The target is an H-type lectin domain-containing protein from Pseudomonadota.

Target sequence: MEKKIGDSDFPMMVYGSIDKNGRITSGSNFSCHRESNGTYRIVFSLPFSEAPAVVGSQTNFGSMGESTLDQITFPFVYKDSCTVLTGGSSGSAEDRSFSFIALGPMGR

Starting minibinder, the first baseline: MSELDKLKVTEERELGDKSLTIRFFIENPKTGKKRIITVTLPKAFVDSPDNERRLEYAKLAAKIKFLLDEEGYFRED

Computed backbone of the complex, before any changes:
């Protein structure tokens, strides 16, 4: 397979932070909008060559009230986009600010 | 050895009916800071023959995010 030069793929990383309304507060090379309560869509400006790994956390910088029980999930991840679900500690859908990293092999 | 390689990472995996949840327990031994970074993957992704490569990317992304969170990078400024 001729996808790689040398001993590894050259990785691509897309990252940033989004407020609870779906507006980008840091980062570049993606767009974001809020689709519904606790649901956001991130579209990568350049696609990965395969679906990336996406990790993230709900953010509460500058607050002593950061919860370790709040969960963020990425139920759909594609080469060019992903869906973000945010919520409260009970698992209910709630709008939340968050940050993320998408990491995977570079697209063409 | 990079700063990423010096992080202490353990993980717990929980396979549910429709998803795999991975909790990365990350500690920076230099600062003593600890954080749990969580990823949830669809179950169909778990059955993919490429899942180990993607899981390695997930672990790497979690370590990078831990370091950037520790430095305050994602705070609005």
């Amino acid at each position: 397979m001729e996808k790689k030069i040398g001993d590894s793929d050259f990785p691509m990383m897309v990252y940033g932070s989004i407020d609870k309304n779906g507006r980008i507060t840091s980062g570049s090379n993606f767009s974001c909008h809020r689709e519904s309560n606790g649901t956001y869509r991130i579209v990568f400006s350049l696609p990965f060559s395969e679906a990336p790994a996406v990790v993230g956390s709900q953010t509460n910088f500058g607050s002593m009230g950061e919860s370790t029980l709040d969960q963020i999930t990425f139920p759909f991840v594609y080469k060019d986009s992903c869906t973000v679900l945010t919520g409260g500690s009970s698992g209910s859908a709630e709008d939340r600010s968050f940050s993320f990293i998408a990491l995977g092999p570079m697209g063409r | 050895m990079s700063e990423l390689d010096k992080l202490k990472v353990t993980e717990e995996r929980e396979l549910g009916d429709k998803s795999l949840t991975i909790r990365f327990f990350i500690e920076n031994p230099k600062t003593g800071k600890k954080r749990i970074i969580t990823v949830t993957l669809p179950k169909a992704f778990v059955d993919s023959p490429d899942n180990e490569r993607r899981l390695e990317y997930a672990k790497l992304a979690a370590k990078i995010k831990f370091l950037l969170d520790e430095e305050g990078y994602f705070r609005e400024d």

All complexes here are modeled, and the binding outcomes drawn from them are predictions, not measurements.

The Arg54→Phe/Tyr73→Leu/Phe74→Asn variant is predicted to lose much of its affinity, and no reliable complex emerges. In the baseline, loop residues Tyr73 and Phe74 rest on target Tyr15, with Phe74 also covering target Gly16, Ser17 and Ser99. Losing both rings plausibly strips that patch of its cover.

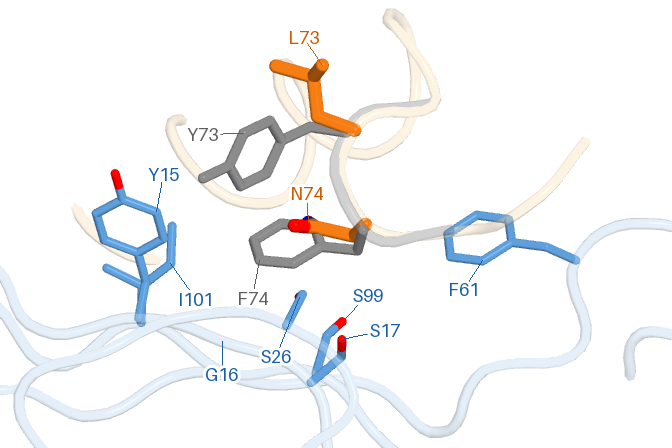
Phe74→Asn/Tyr73→Leu overlaid on the baseline pose near target Tyr15 and Ser99, with old side chains gray, new ones orange and target residues blue. In every panel, a dashed line is a polar contact in that particular model; the description keeps to bonds found in a majority of the models.

The predicted effect of Arg53→Ile/Ala61→Asp/Glu76→Asp is much weaker binding. The variant gives up Arg53's salt bridges to target Asp9 and Glu50, and puts a charge where helical Ala61 meets the hydrophobic target residues Val55 and Leu103. Either could explain its failure to dock convincingly.

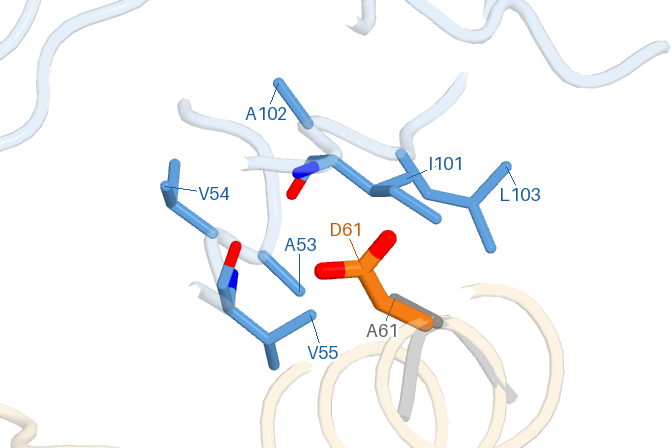
Ala61→Asp overlaid on the baseline pose near target Val55, Ile101 and Leu103.

For Arg54→Gln/Leu68→Met/Glu76→Asn, the model expects binding to rise. On the helix, Leu68 only grazes target Ile101, whereas the longer, flexible Met reaches target Tyr15. Loop residue 76 moves from target Thr25 to Phe61, and residue 54 stays marginal. The new packing may help, though no swap is isolated. This becomes the baseline.

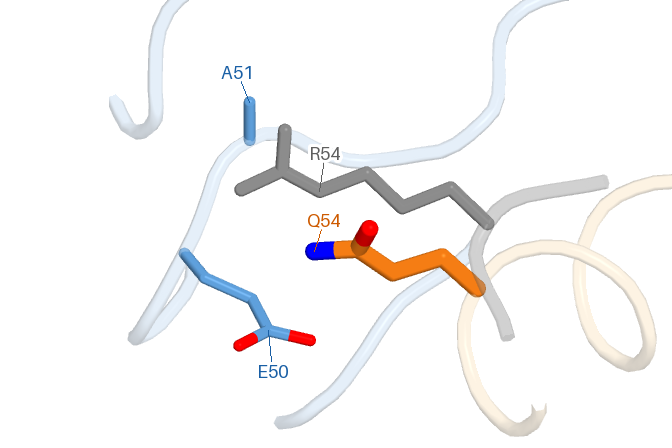
Arg54→Gln beside target Glu50 and Ala51.

The binder next takes Gln54→Arg/Met68→Gln/Asn76→Glu. The predicted outcome is a steep decline, with no dependable pose. Two swaps are reversions, so this variant differs from the starting binder, which does dock, only by Gln in place of Leu68. That suggests the site near target Tyr15 and Ile101 prefers a nonpolar side chain.

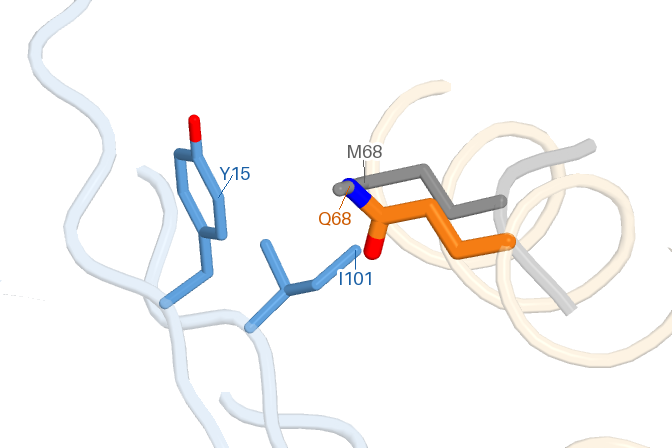
Met68→Gln beside target Tyr15 and Ile101.

When Arg53→Glu/Ala58→Pro/Met68→Gln/Phe74→Tyr enters the baseline, predicted binding declines sharply. The pose is unresolved, and there are several suspects. Glu53 would face acidic target Asp9 and Glu50, proline removes a backbone hydrogen bond within the helix, and polar Gln68 returns beside target Tyr15.

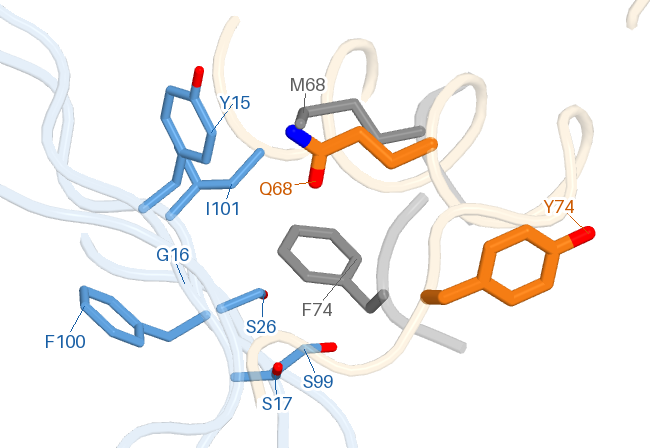
Phe74→Tyr/Met68→Gln overlaid on the baseline pose near target Tyr15, Gly16 and Ser99.

The Tyr57→His/Tyr73→Met/Asn76→Trp variant is expected to lose affinity heavily and finds no settled placement. Helical Tyr57 spreads across target Ile5, Leu103, Gly104 and Pro105, a surface that the smaller His may cover poorly. Met73 also removes a ring from beside target Tyr15.

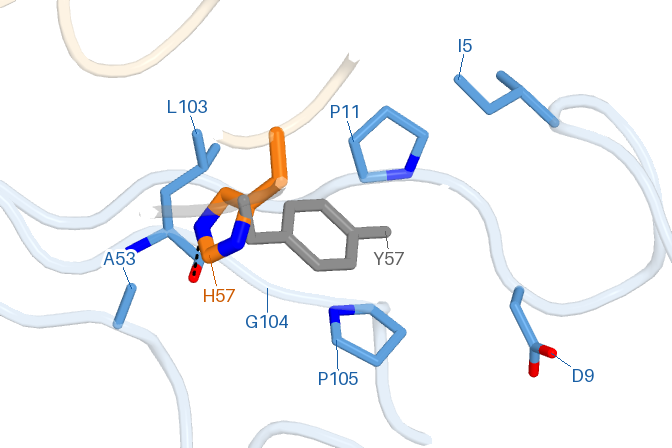
Tyr57→His among target Ile5, Leu103, Gly104 and Pro105.

The expected effect of Ala61→Pro/Arg75→Val is far weaker binding, with no credible complex. Loop residue Arg75 hardly reaches target Phe61, but Ala61 sits against target Val55 and Leu103. Proline distorting the helix at that contact is the more plausible cause.

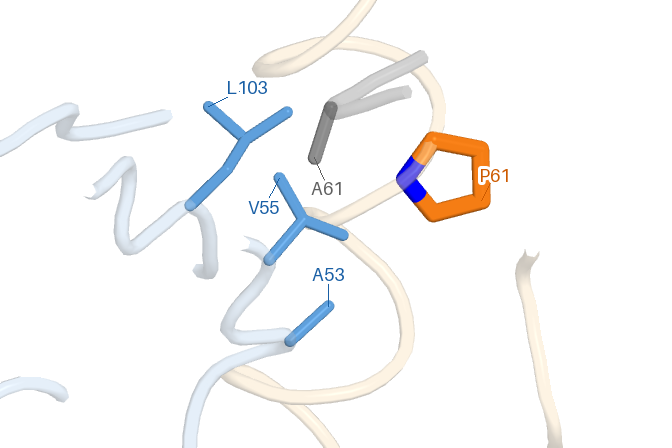
Ala61→Pro overlaid on the baseline pose near target Ala53, Val55 and Leu103.

For Arg53→Ala/Lys65→Leu/Asn76→Ala, the model expects binding to fall steeply and cannot place the binder reliably. Helical Lys65 lies along target Val55, Gly56 and Ile101 and hydrogen-bonds to target Ser57 and Ser99. Leu offers hydrocarbon but cannot make those bonds. Ala53 also forfeits the arginine's salt bridges.

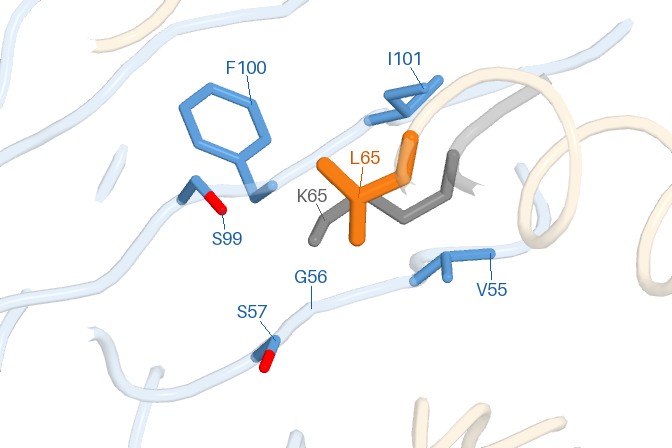
Lys65→Leu among target Val55, Ser57, Ser99 and Ile101.

Two strand positions change in Ser19→Val/Pro42→Ala. The predicted outcome is a large improvement. Neither old residue has a steady contact, and the new ones only brush the target, Val19 at target Phe74 and Pro75, and Ala42 at target Ala51 and Val77. The clearer gains lie nearby: binder Thr40 forms a backbone hydrogen bond with target Val54 and leans on target Phe74, while binder Val39 meets target Ala53. Removing proline and adding strand-favoring valine may help the binder's sheet pair with the target's strand. Both swaps join the baseline.

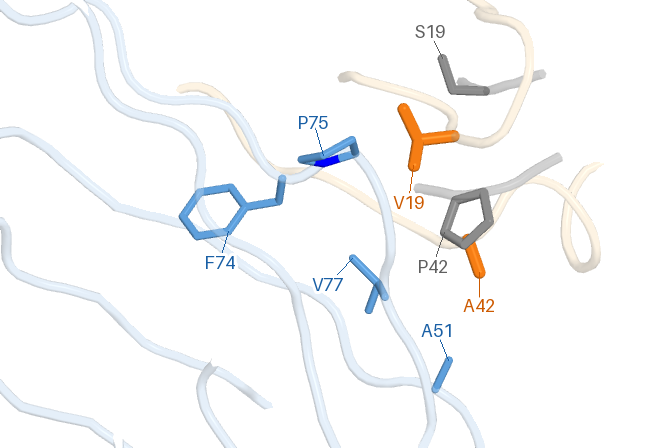
Pro42→Ala/Ser19→Val near target Ala51, Phe74, Pro75 and Val77, with the old binder overlaid on the new pose.

When Leu41→Phe/Ile64→Leu is introduced, computed binding declines sharply. On the strand, Leu41 contacts target Ala53, but Phe finds no steady partner, and binder Thr40 loses its backbone bond. On the helix, Leu64 only skims target Met13 and Ile101, where Ile fits closely. Both swaps remain hydrophobic, so shape appears to matter.

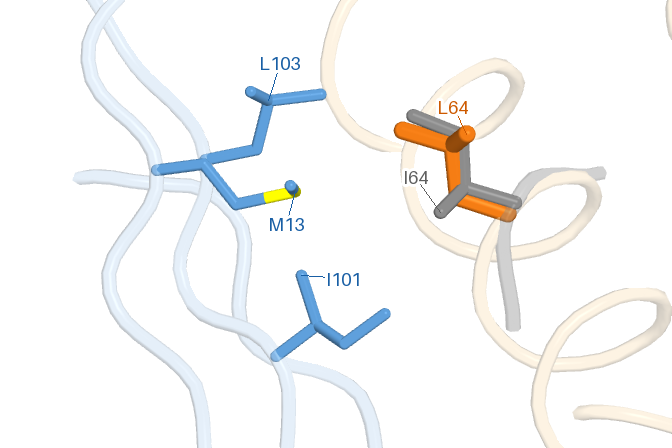
Ile64→Leu beside target Met13, Ile101 and Leu103.

The Arg23→His/Lys65→Met/Asn76→Phe variant is predicted to lose a great deal of affinity, leaving no trustworthy pose. Binder Arg23 and Asn76 have little or no target contact in the baseline, so suspicion falls on Met65. It approximates lysine's shape but lacks the amine that bonds to target Ser57 and Ser99.

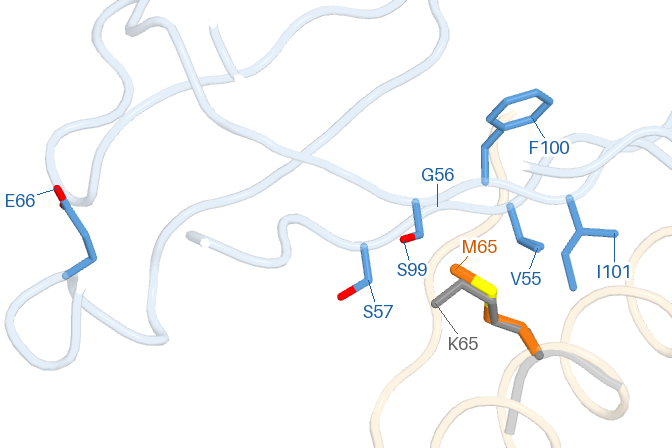
Lys65→Met among target Gly56, Ser57, Ser99 and Ile101.

The computed effect of Tyr57→His/Met68→His/Phe74→Gly is much weaker binding. The original residues cover target Leu103, Tyr15 and Gly16, respectively. Histidines are more polar replacements and glycine has no side chain, so lost nonpolar packing may be why no clear complex forms.

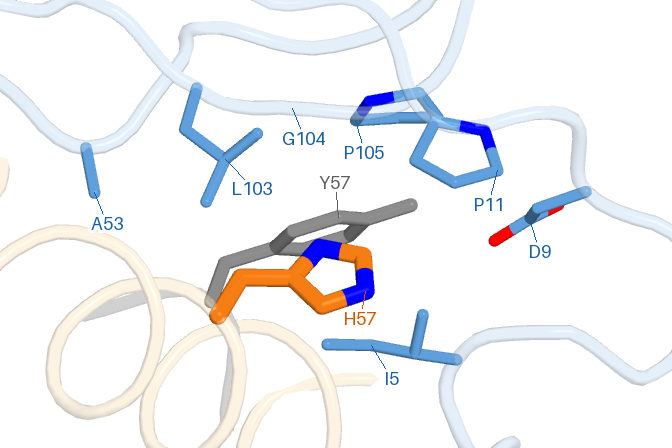
Tyr57→His overlaid on the baseline pose near target Ile5, Pro11 and Leu103.

For Glu52→Asp/Glu56→Gln/Leu60→Arg/Tyr73→Gly, the model expects a large fall in binding, and docking is uncertain. Arg60 brings a charge to the helix's hydrophobic contact with target Leu103, and Gly73 takes a ring away from target Tyr15. Both look costlier than the milder swap at Glu56, which lies against target Ile5.

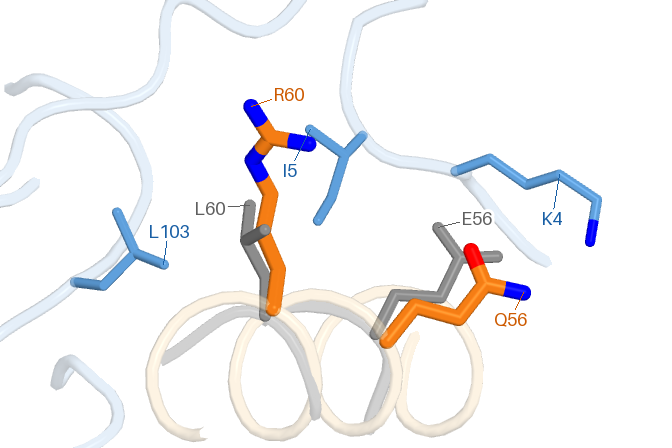
Leu60→Arg/Glu56→Gln overlaid on the baseline pose near target Lys4, Ile5 and Leu103.

The binder next takes Lys18→Asn/Val39→Gly/Ala44→Glu/Asp50→Lys. The predicted outcome is an improvement. Binder Asp50 sits near the like-charged target Glu50, whereas Lys makes a salt bridge with it. Loop residue Asn18 settles onto target Phe76. Gly39 surrenders packing against target Ala53 and Val55, but binder Ile37 now meets that valine, and binder Thr38 gains a backbone bond to target Gly56. Less bulk may let the strands pair further, though the swaps cannot be credited separately. This becomes the baseline.

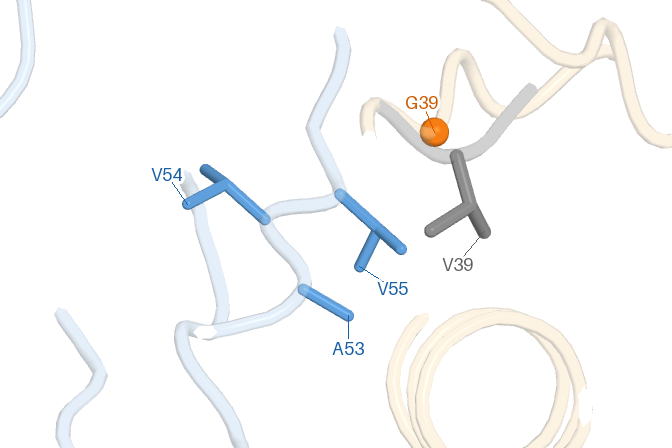
Val39→Gly beside target Ala53, Val54 and Val55.

When Lys50→Glu/Leu60→Phe/Ala61→Val/Lys65→Ile is introduced, predicted binding drops steeply and the pose becomes unreliable. An acid again faces target Glu50, and Ile65 cannot hydrogen-bond to the target's serines through its side chain. The larger residues at 60 and 61 may also crowd target Leu103.

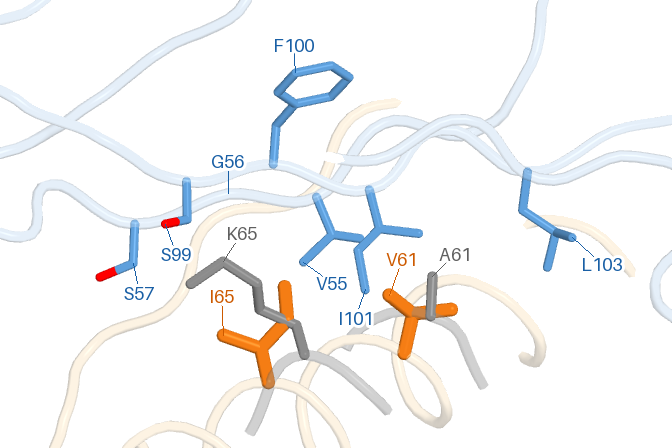
Lys65→Ile/Ala61→Val among target Val55, Ser57, Ser99 and Leu103.

The Arg23→Gln/Lys34→Glu/Ala58→Leu variant is expected to lose much of its affinity. Helical Leu58 contacts target Ala53 and Val55 more fully than Ala does, yet binder Lys50 loses packing with target Glu50, and binder Ala61 with target Ile101. The added bulk may prop the helix away. The two strand swaps make little or no contact.

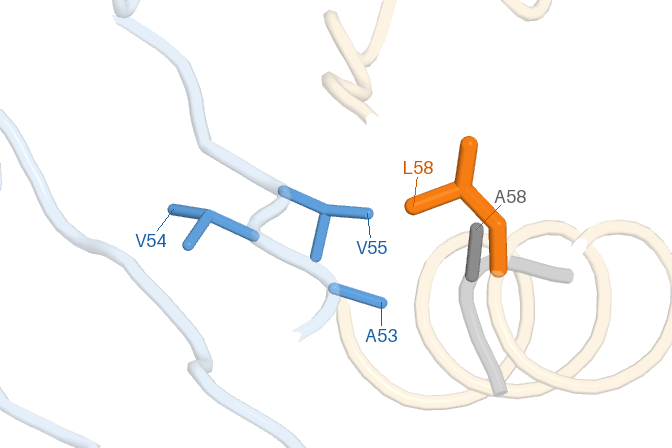
Ala58→Leu beside target Ala53, Val54 and Val55.

The predicted effect of Arg13→Ser/Leu41→Ile/Glu56→Arg is stronger binding. Ile41 keeps leucine's contact with target Ala53, and positions 13 and 56 have no steady contact before or after, so the contacts do not explain the gain. Isoleucine's preference for strands may contribute. All three swaps are kept.

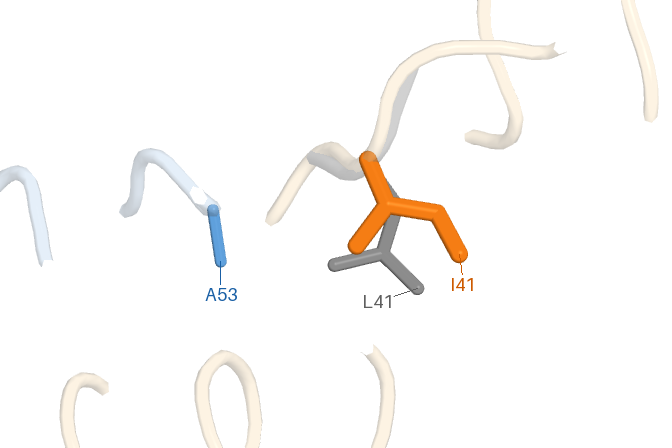
Leu41→Ile beside target Ala53.

This last variant is the best overall, predicted to bind far better than the start in a confidently modeled complex: MSELDKLKVTEESELGDNVLTIRFFIENPKTGKKRIITGTIAKEFVDSPKNERQLRYAKLAAKIKFLMDEEGYFRND

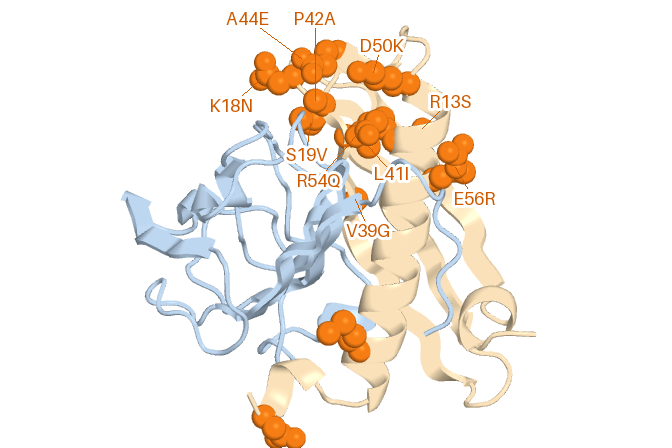
The final complex, with the target pale blue, the binder pale orange and side chains that differ from the start as orange spheres.

The predictions favor a binder that pairs a strand with the target and lays a helix alongside it. Binder Thr38 and Thr40 bond through their backbones to target Gly56 and Val54. The best design surrounds them with nonpolar Ile37 and Ile41 and small residues at 39 and 42, while Asn18 and Val19 rest on target Phe76 and Pro75.

On the helix, the favored pattern is aromatic Tyr57, aliphatic Leu60 and Ile64, and small Ala58 and Ala61 over the target patch around Val55, Ile101 and Leu103. Lys65 supplies both a long nonpolar stem and an amine for target Ser57 and Ser99. Positive residues at binder 50 and 53 complement target Glu50. Nonpolar Met68 and the rings of binder Tyr73 and Phe74 cover target Tyr15 through Ser17.

The predictions disfavor proline in the helix, acids facing target Glu50, charged or polar residues at binder 60, 61 and 68, extra bulk at 41 and 58, and loss of Lys65 or the interface aromatics. Most of these preferences are inferred from swaps made in combination.